The target was actin related protein 6 from Clupeocephala, possibly a single domain of it: MATLVLDNGAYTAKIGYNHEKVSVIPNCQFRSKTSRLKTFTANQLDEIKDPSGLFYILPFQKGYLVNWDVQRKVWDHLFGKEMFKVEFADTSIVITEPYFNFTSIQESMNEILFEEYQFQSQMCFCPSVCPCVWWF

The starting design was a helical minibinder of 73 residues: SRLERLTREAERIARRTGVDEALARRFARAGERFRRRRSKKTAYRLGRAFRRVWRANYDAAFRLLMVWAEIFA

The two are predicted to dock like this:
Amino acid sequence: MATLVLDNGAYTAKIGYNHEKVSVIPNCQFRSKTSRLKTFTANQLDEIKDPSGLFYILPFQKGYLVNWDVQRKVWDHLFGKEMFKVEFADTSIVITEPYFNFTSIQESMNEILFEEYQFQSQMCFCPSVCPCVWWF
Amino acid sequence: SRLERLTREAERIARRTGVDEALARRFARAGERFRRRRSKKTAYRLGRAFRRVWRANYDAAFRLLMVWAEIFA
Repeated sequence: MATLVLDNGAYTAKIGYNHEKVSVIPNCQFRSKTSRLKTFTANQLDEIKDPSGLFYILPFQKGYLVNWDVQRKVWDHLFGKEMFKVEFADTSIVITEPYFNFTSIQESMNEILFEEYQFQSQMCFCPSVCPCVWWF
Repeated sequence: SRLERLTREAERIARRTGVDEALARRFARAGERFRRRRSKKTAYRLGRAFRRVWRANYDAAFRLLMVWAEIFA
């Protein structure tokens, strides 16, 4: 059993299994202005010599997660073969949520992490004054 | 004990980052209490302790959360 900790921030995500090996990556996609088929996710941008023709697409607006298509693509990259190679059935996730997050966004996040990715368990960690919602 | 391990690591993180060691120790105690009794009260207190570190030093707060997860989760 492994526990993955993710701070899913509006501009960057911090992720790791161990506090001494923390990855910080962009929480976005980058898309070409001239070719809509050329997209780069998160830290794939580091492989680009000339980023001037790209624009970024954020999953967050005004501090809230609203674009789940982009967020899924970033998470697919993070949890996939190129990065953490997560074994979802053997992995618990601890994820942060924004200050004063809306209940509907919390429910969507829980559904996607538990139903779509099928993590063994998850726990939401909230720095707000409201009690955190714990999920298994 | 797991609390002793968490407290040692929390103090190390506080020294490395410059965050107040008392805040880090408070987080460690709240984290152990939440592990023992999962309730709204202990969750709130853990969240509050976490937020206080977060406001002082985000990197310290994230590392403390990772250490808590490593030891207790």

The site lay across several strands of the target and their loops. Target residues Val5, Val94, Met123 and Phe125 formed a hydrophobic surface, bordered by the charged Asp7 and Lys14 and by loops carrying His19 and Pro127. The binder met it mainly with its third and fourth helices.

All structures and binding effects here were computed, so experiments might show something different. Each step was compared with the parent sequence, meaning the best design up to that point.

The first step put phenylalanine in place of Met66, in the binder's fourth helix, and predicted affinity rose. Methionine had rested against target residues Val5, Gly16, Asn18, His19 and Val22. The ring kept these neighbours and added Tyr17, suggesting that a broad, rigid side chain covered this patch better. Elsewhere, binder Glu9 gained a hydrogen bond to the target's His19. The edit was kept.

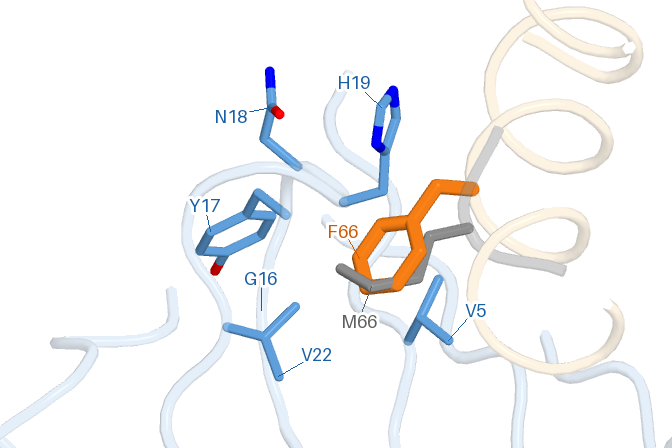
Phenylalanine (orange) in place of Met66 (gray), with target residues in blue, including Val5, Tyr17, His19 and Val22. Only one of the repeated predictions is pictured each time, with dashes for its possible hydrogen bonds; the text counts only contacts that most of the models share.

With tyrosine in place of the neighbouring Leu65, the design ranked far lower. Leucine had sat against the target's Val5, Val94 and Phe125, whereas the variant could not be placed reliably. A bulky ring with a polar hydroxyl probably fitted poorly among these nonpolar groups.

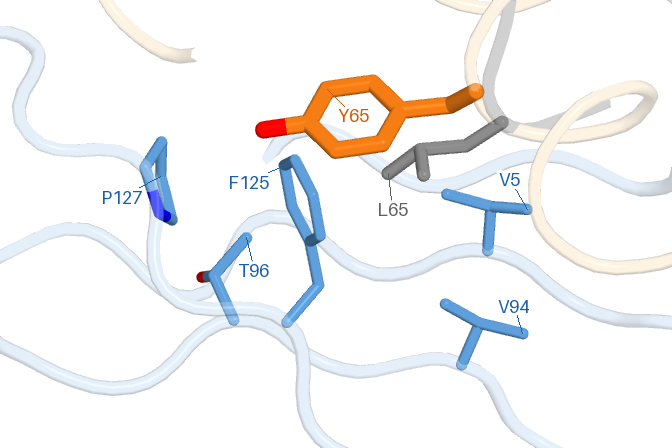
Tyrosine in place of Leu65, near target Val5, Val94 and Phe125.

Proline in place of Arg38, in a binder loop, made predicted affinity fall steeply. Arginine had only grazed the target's Trp135 and Phe136, so its contacts did not explain why the variant's binding mode became uncertain. Proline restricts the backbone and may have distorted the loop.

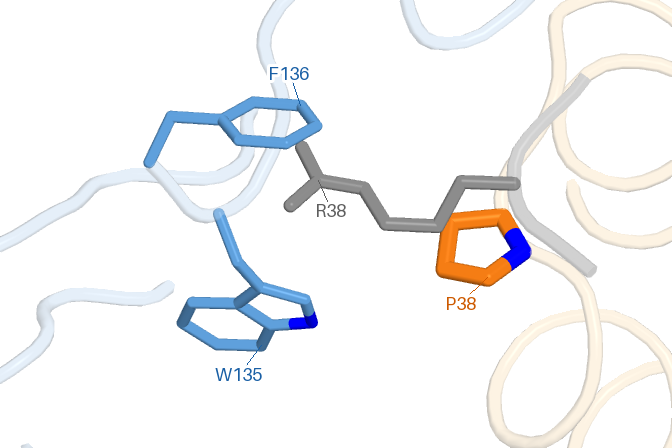
Proline in place of Arg38, near target Trp135 and Phe136.

Tyrosine in place of Arg63, in the fourth helix, ranked higher. Arginine had leaned on the target's His19 and hydrogen-bonded to its backbone. Tyrosine kept only the packing, perhaps because an aromatic ring lies well against histidine. Binder Arg16 also gained a hydrogen bond to that histidine, and binder Asp59 a salt bridge to target Lys14, so the benefit may have been partly indirect. Tyr63 joined the parent sequence.

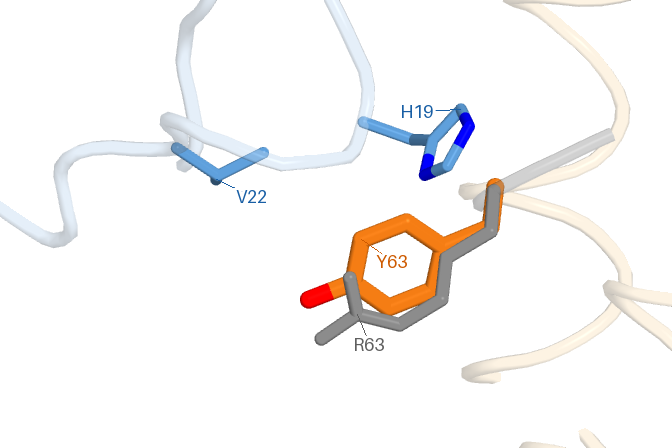
Tyrosine in place of Arg63, with target His19 and Val22.

Arginine in place of Tyr58, in the same helix, brought a rise in predicted affinity. The tyrosine's hydrogen bond to the target's Asp7 gave way to a salt bridge. A positive charge was probably a better partner for this carboxylate than a neutral hydroxyl, and Arg58 was carried forward.

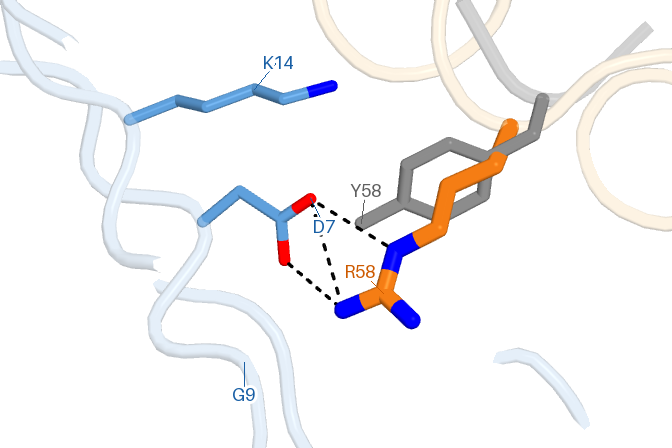
Arginine in place of Tyr58, with target Asp7, Gly9 and Lys14.

The next step put methionine back in place of Phe66, and the design ranked lower. Both side chains touched the same target residues, Tyr17 included, so the identity of the neighbours did not explain the difference. The ring may simply have packed more closely. Binder Phe27 also lost its contact with target Phe125, which had first appeared with Phe66. Phenylalanine stayed.

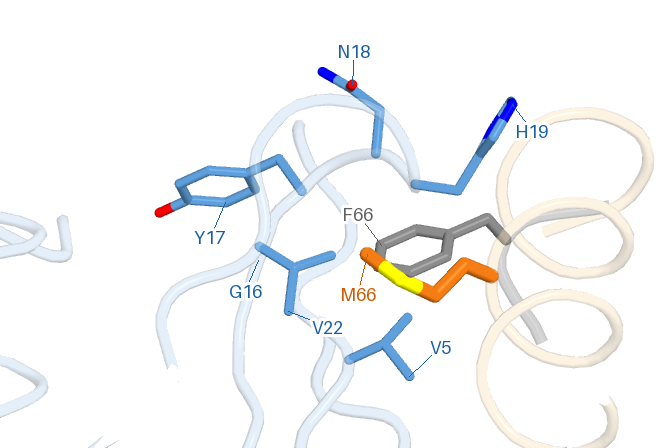
Methionine in place of Phe66, beside target Val5, Tyr17, His19 and Val22.

When glutamine was put in place of Phe62, in the fourth helix, predicted affinity fell sharply. The ring had spanned the target's Val5, Asp7, Lys14 and Val22, and without it no dependable arrangement of the complex emerged. A flexible polar amide was presumably a poor cover for the valines and the lysine's hydrocarbon stem.

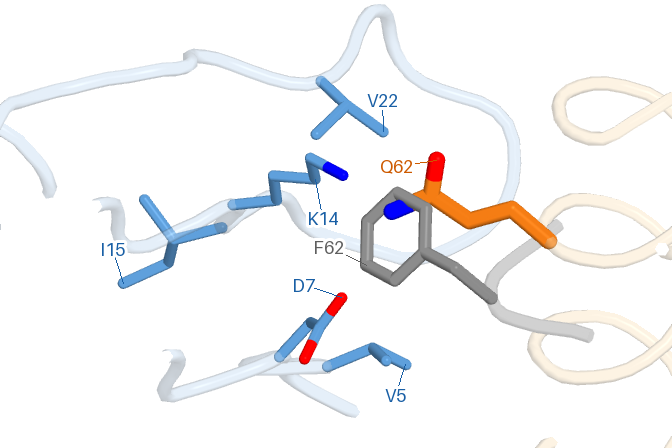
Glutamine in place of Phe62, among target Val5, Asp7, Lys14 and Val22.

Tryptophan in place of Arg38 ranked lower. In this parent sequence the loop arginine lay against the target's Trp134, while the new side chain found no lasting partner on the target. As with proline, the loop may have been better served by a flexible, polar residue.

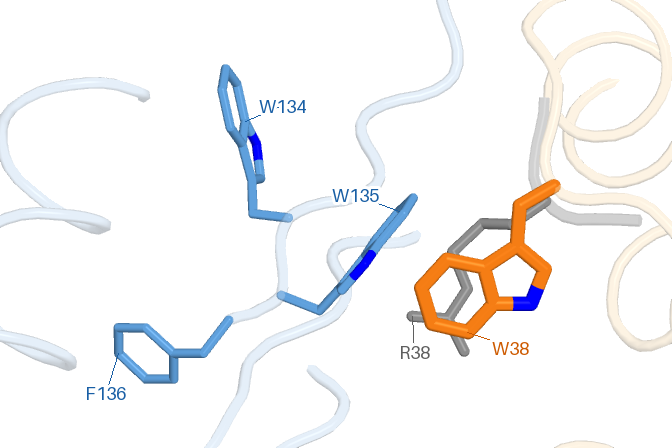
Tryptophan in place of Arg38, near target Trp134, Trp135 and Phe136.

Tyrosine in place of Leu65 was tried again, now alongside Tyr63 and Arg58, and predicted affinity fell a long way. Leucine's fit against target Val5, Val94 and Phe125 was once more exchanged for an uncertain binding mode. The intervening edits had evidently not made this position tolerant of tyrosine.

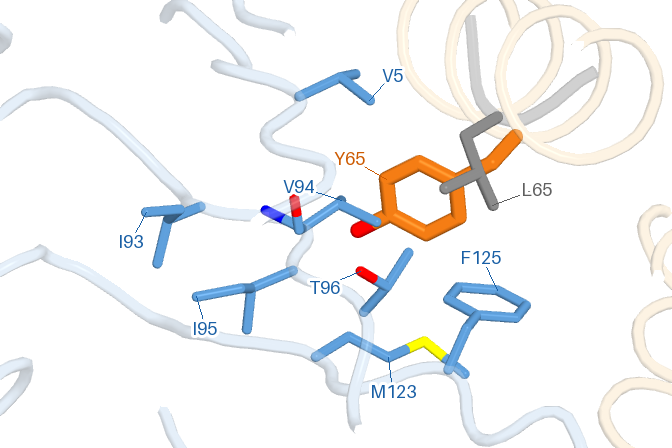
Tyrosine in place of Leu65, laid onto the earlier design's pose, with target Val5, Val94 and Phe125.

With threonine in place of Phe62, the design ranked far lower. Threonine hydrogen-bonded to the target's Asp7 but no longer reached Val5, Lys14 or Val22. Together with the glutamine result, this suggested that the position depended on broad nonpolar coverage, which a new hydrogen bond could not replace.

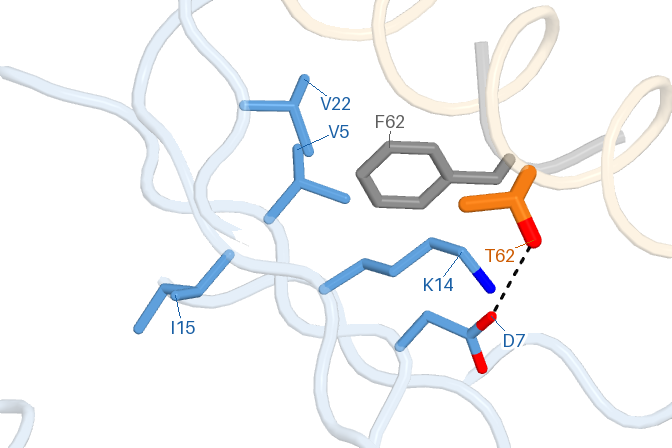
Threonine in place of Phe62, among target Val5, Asp7, Lys14 and Val22.

One step combined lysine in place of Arg12 with phenylalanine in place of Leu65, and predicted affinity fell heavily. Arg12, in the binder's first helix, had made no consistent contact, while Leu65 had occupied the hydrophobic surface. The variant had no trustworthy placement. Given the tyrosine results, ring bulk at position 65 was the likelier cause, although the two edits were not separated.

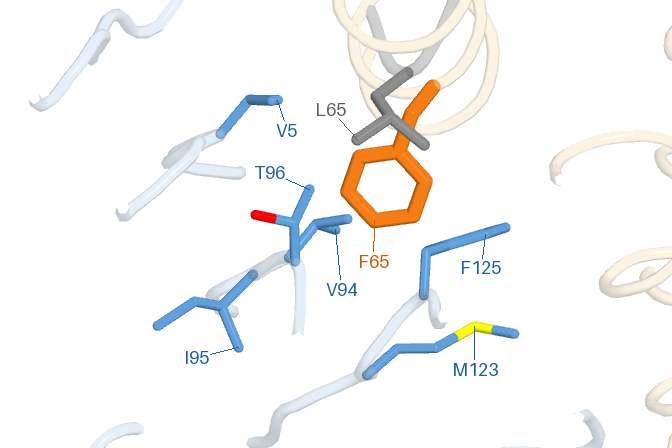
Phenylalanine in place of Leu65, laid onto the earlier design's pose, with target Val5, Val94 and Phe125.

Valine in place of Phe50, together with serine in place of Ala69, ranked much lower. Phe50, in the third helix, had touched the target's Phe125 and Cys126, and Ala69, in the fourth, its Thr3. How the variant would sit was unclear. Shrinking one side chain and making the other polar could each have weakened the packing, so neither could be singled out.

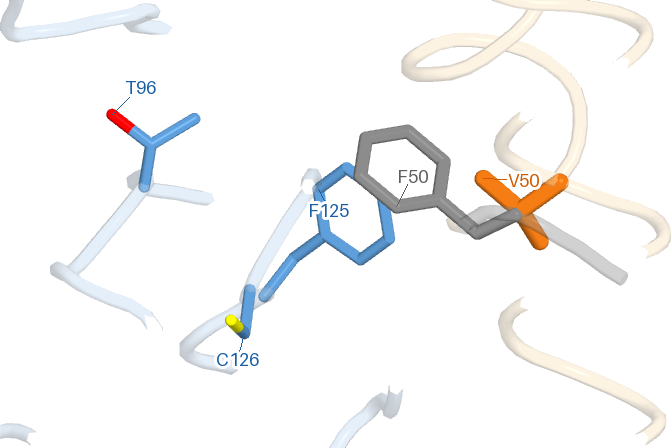
Valine in place of Phe50, near target Thr96, Phe125 and Cys126.

With leucine in place of both Gly47 and Phe66, predicted affinity fell greatly. Leu47, in the third helix, reached the target's Phe125 and Pro131, where glycine had merely brushed Cys126. Leu66 lost the ring's contact with target Val22. Crowding at position 47 or thinner coverage at position 66 could have been responsible, and both edits were discarded.

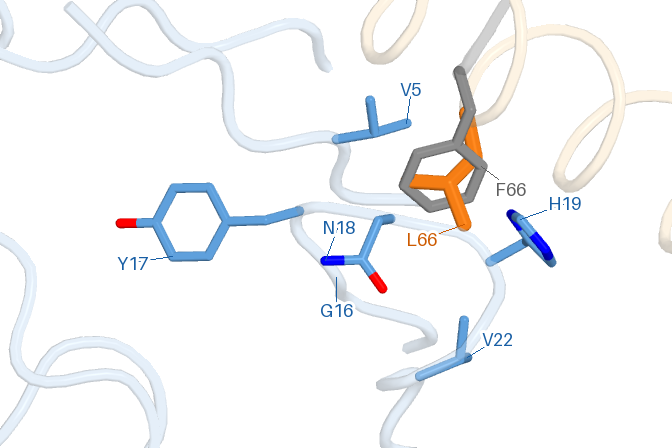
Leucine in place of Phe66, beside target Val5, Tyr17, His19 and Val22.

Tryptophan in place of Tyr44, in the third helix, left predicted affinity essentially unchanged. Tyrosine had skimmed the target's Pro131, and tryptophan settled against its Cys130. This loop seemed to have little preference between the two rings, and the parent sequence kept tyrosine.

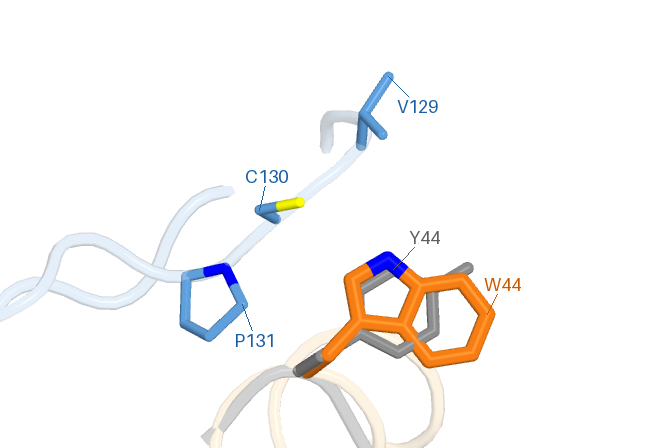
Tryptophan in place of Tyr44, near target Val129, Cys130 and Pro131.

Glutamine in place of Arg51, together with phenylalanine in place of Trp68, ranked higher. In the third helix, glutamine kept arginine's hydrogen bond to the backbone of target Ser128, added one to the backbone of Pro127 and touched Pro131. In the fourth, phenylalanine met the target's Val94, Met123 and Phe125, as tryptophan had. The amide may have suited the loop backbone, or the smaller ring may have seated more easily, but the step could not distinguish these. Both edits were kept.

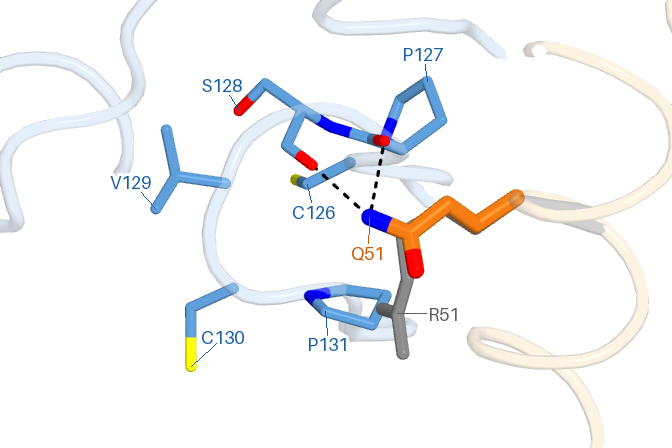
Glutamine in place of Arg51, beside target Pro127, Ser128 and Pro131.

Leucine in place of Arg58 made predicted affinity fall sharply. Arginine had formed the salt bridge with the target's Asp7 and rested on its Pro98, whereas leucine held no stable contact. The order of arginine over tyrosine, and far over leucine, suggested that the aspartate favored a long, positively charged partner. Arg58 was retained.

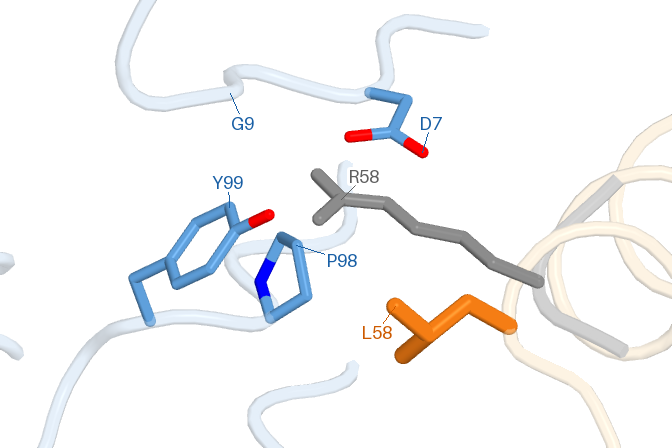
Leucine in place of Arg58, with target Asp7, Gly9, Pro98 and Tyr99.

The best design carried Gln51, Arg58, Tyr63, Phe66 and Phe68, had a confidently predicted interface and ranked far higher than the start: SRLERLTREAERIARRTGVDEALARRFARAGERFRRRRSKKTAYRLGRAFQRVWRANRDAAFYLLFVFAEIFA

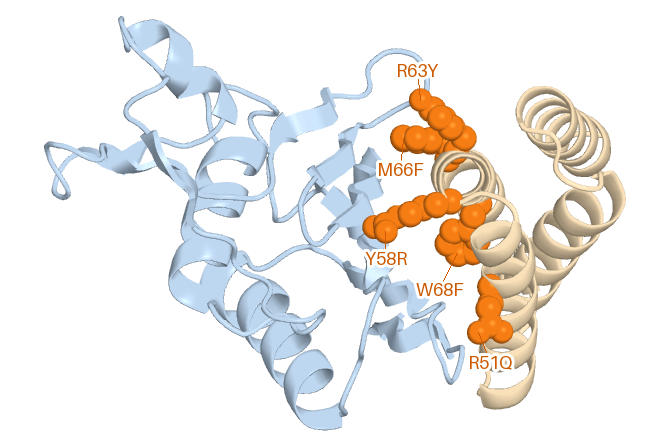
The whole final complex, with the target pale blue, the binder pale orange and the side chains that differ from the start as orange spheres.

For this target, the predictions favored a closely fitted hydrophobic centre supplied by the binder's fourth helix. Phenylalanines at positions 62 and 66 covered the region around target Val5 and Val22, and leucine at 65 sat among target Val5, Val94 and Phe125. Binder Phe50 and Phe68 extended this surface, although neither was tested alone. Around it, the favored design had arginine at 58 for target Asp7, aspartate at 59 for target Lys14, tyrosine at 63 for target His19 and, less certainly, glutamine at 51 for the target backbone at Pro127 and Ser128.

The predictions argued against aromatic rings at binder position 65, smaller polar residues at 62, methionine at 66, an aliphatic residue at 58, and proline or tryptophan in the loop at 38. They favored nonpolar side chains of the appropriate size over the target's strands, with complementary charges and hydrogen bonds at the rim.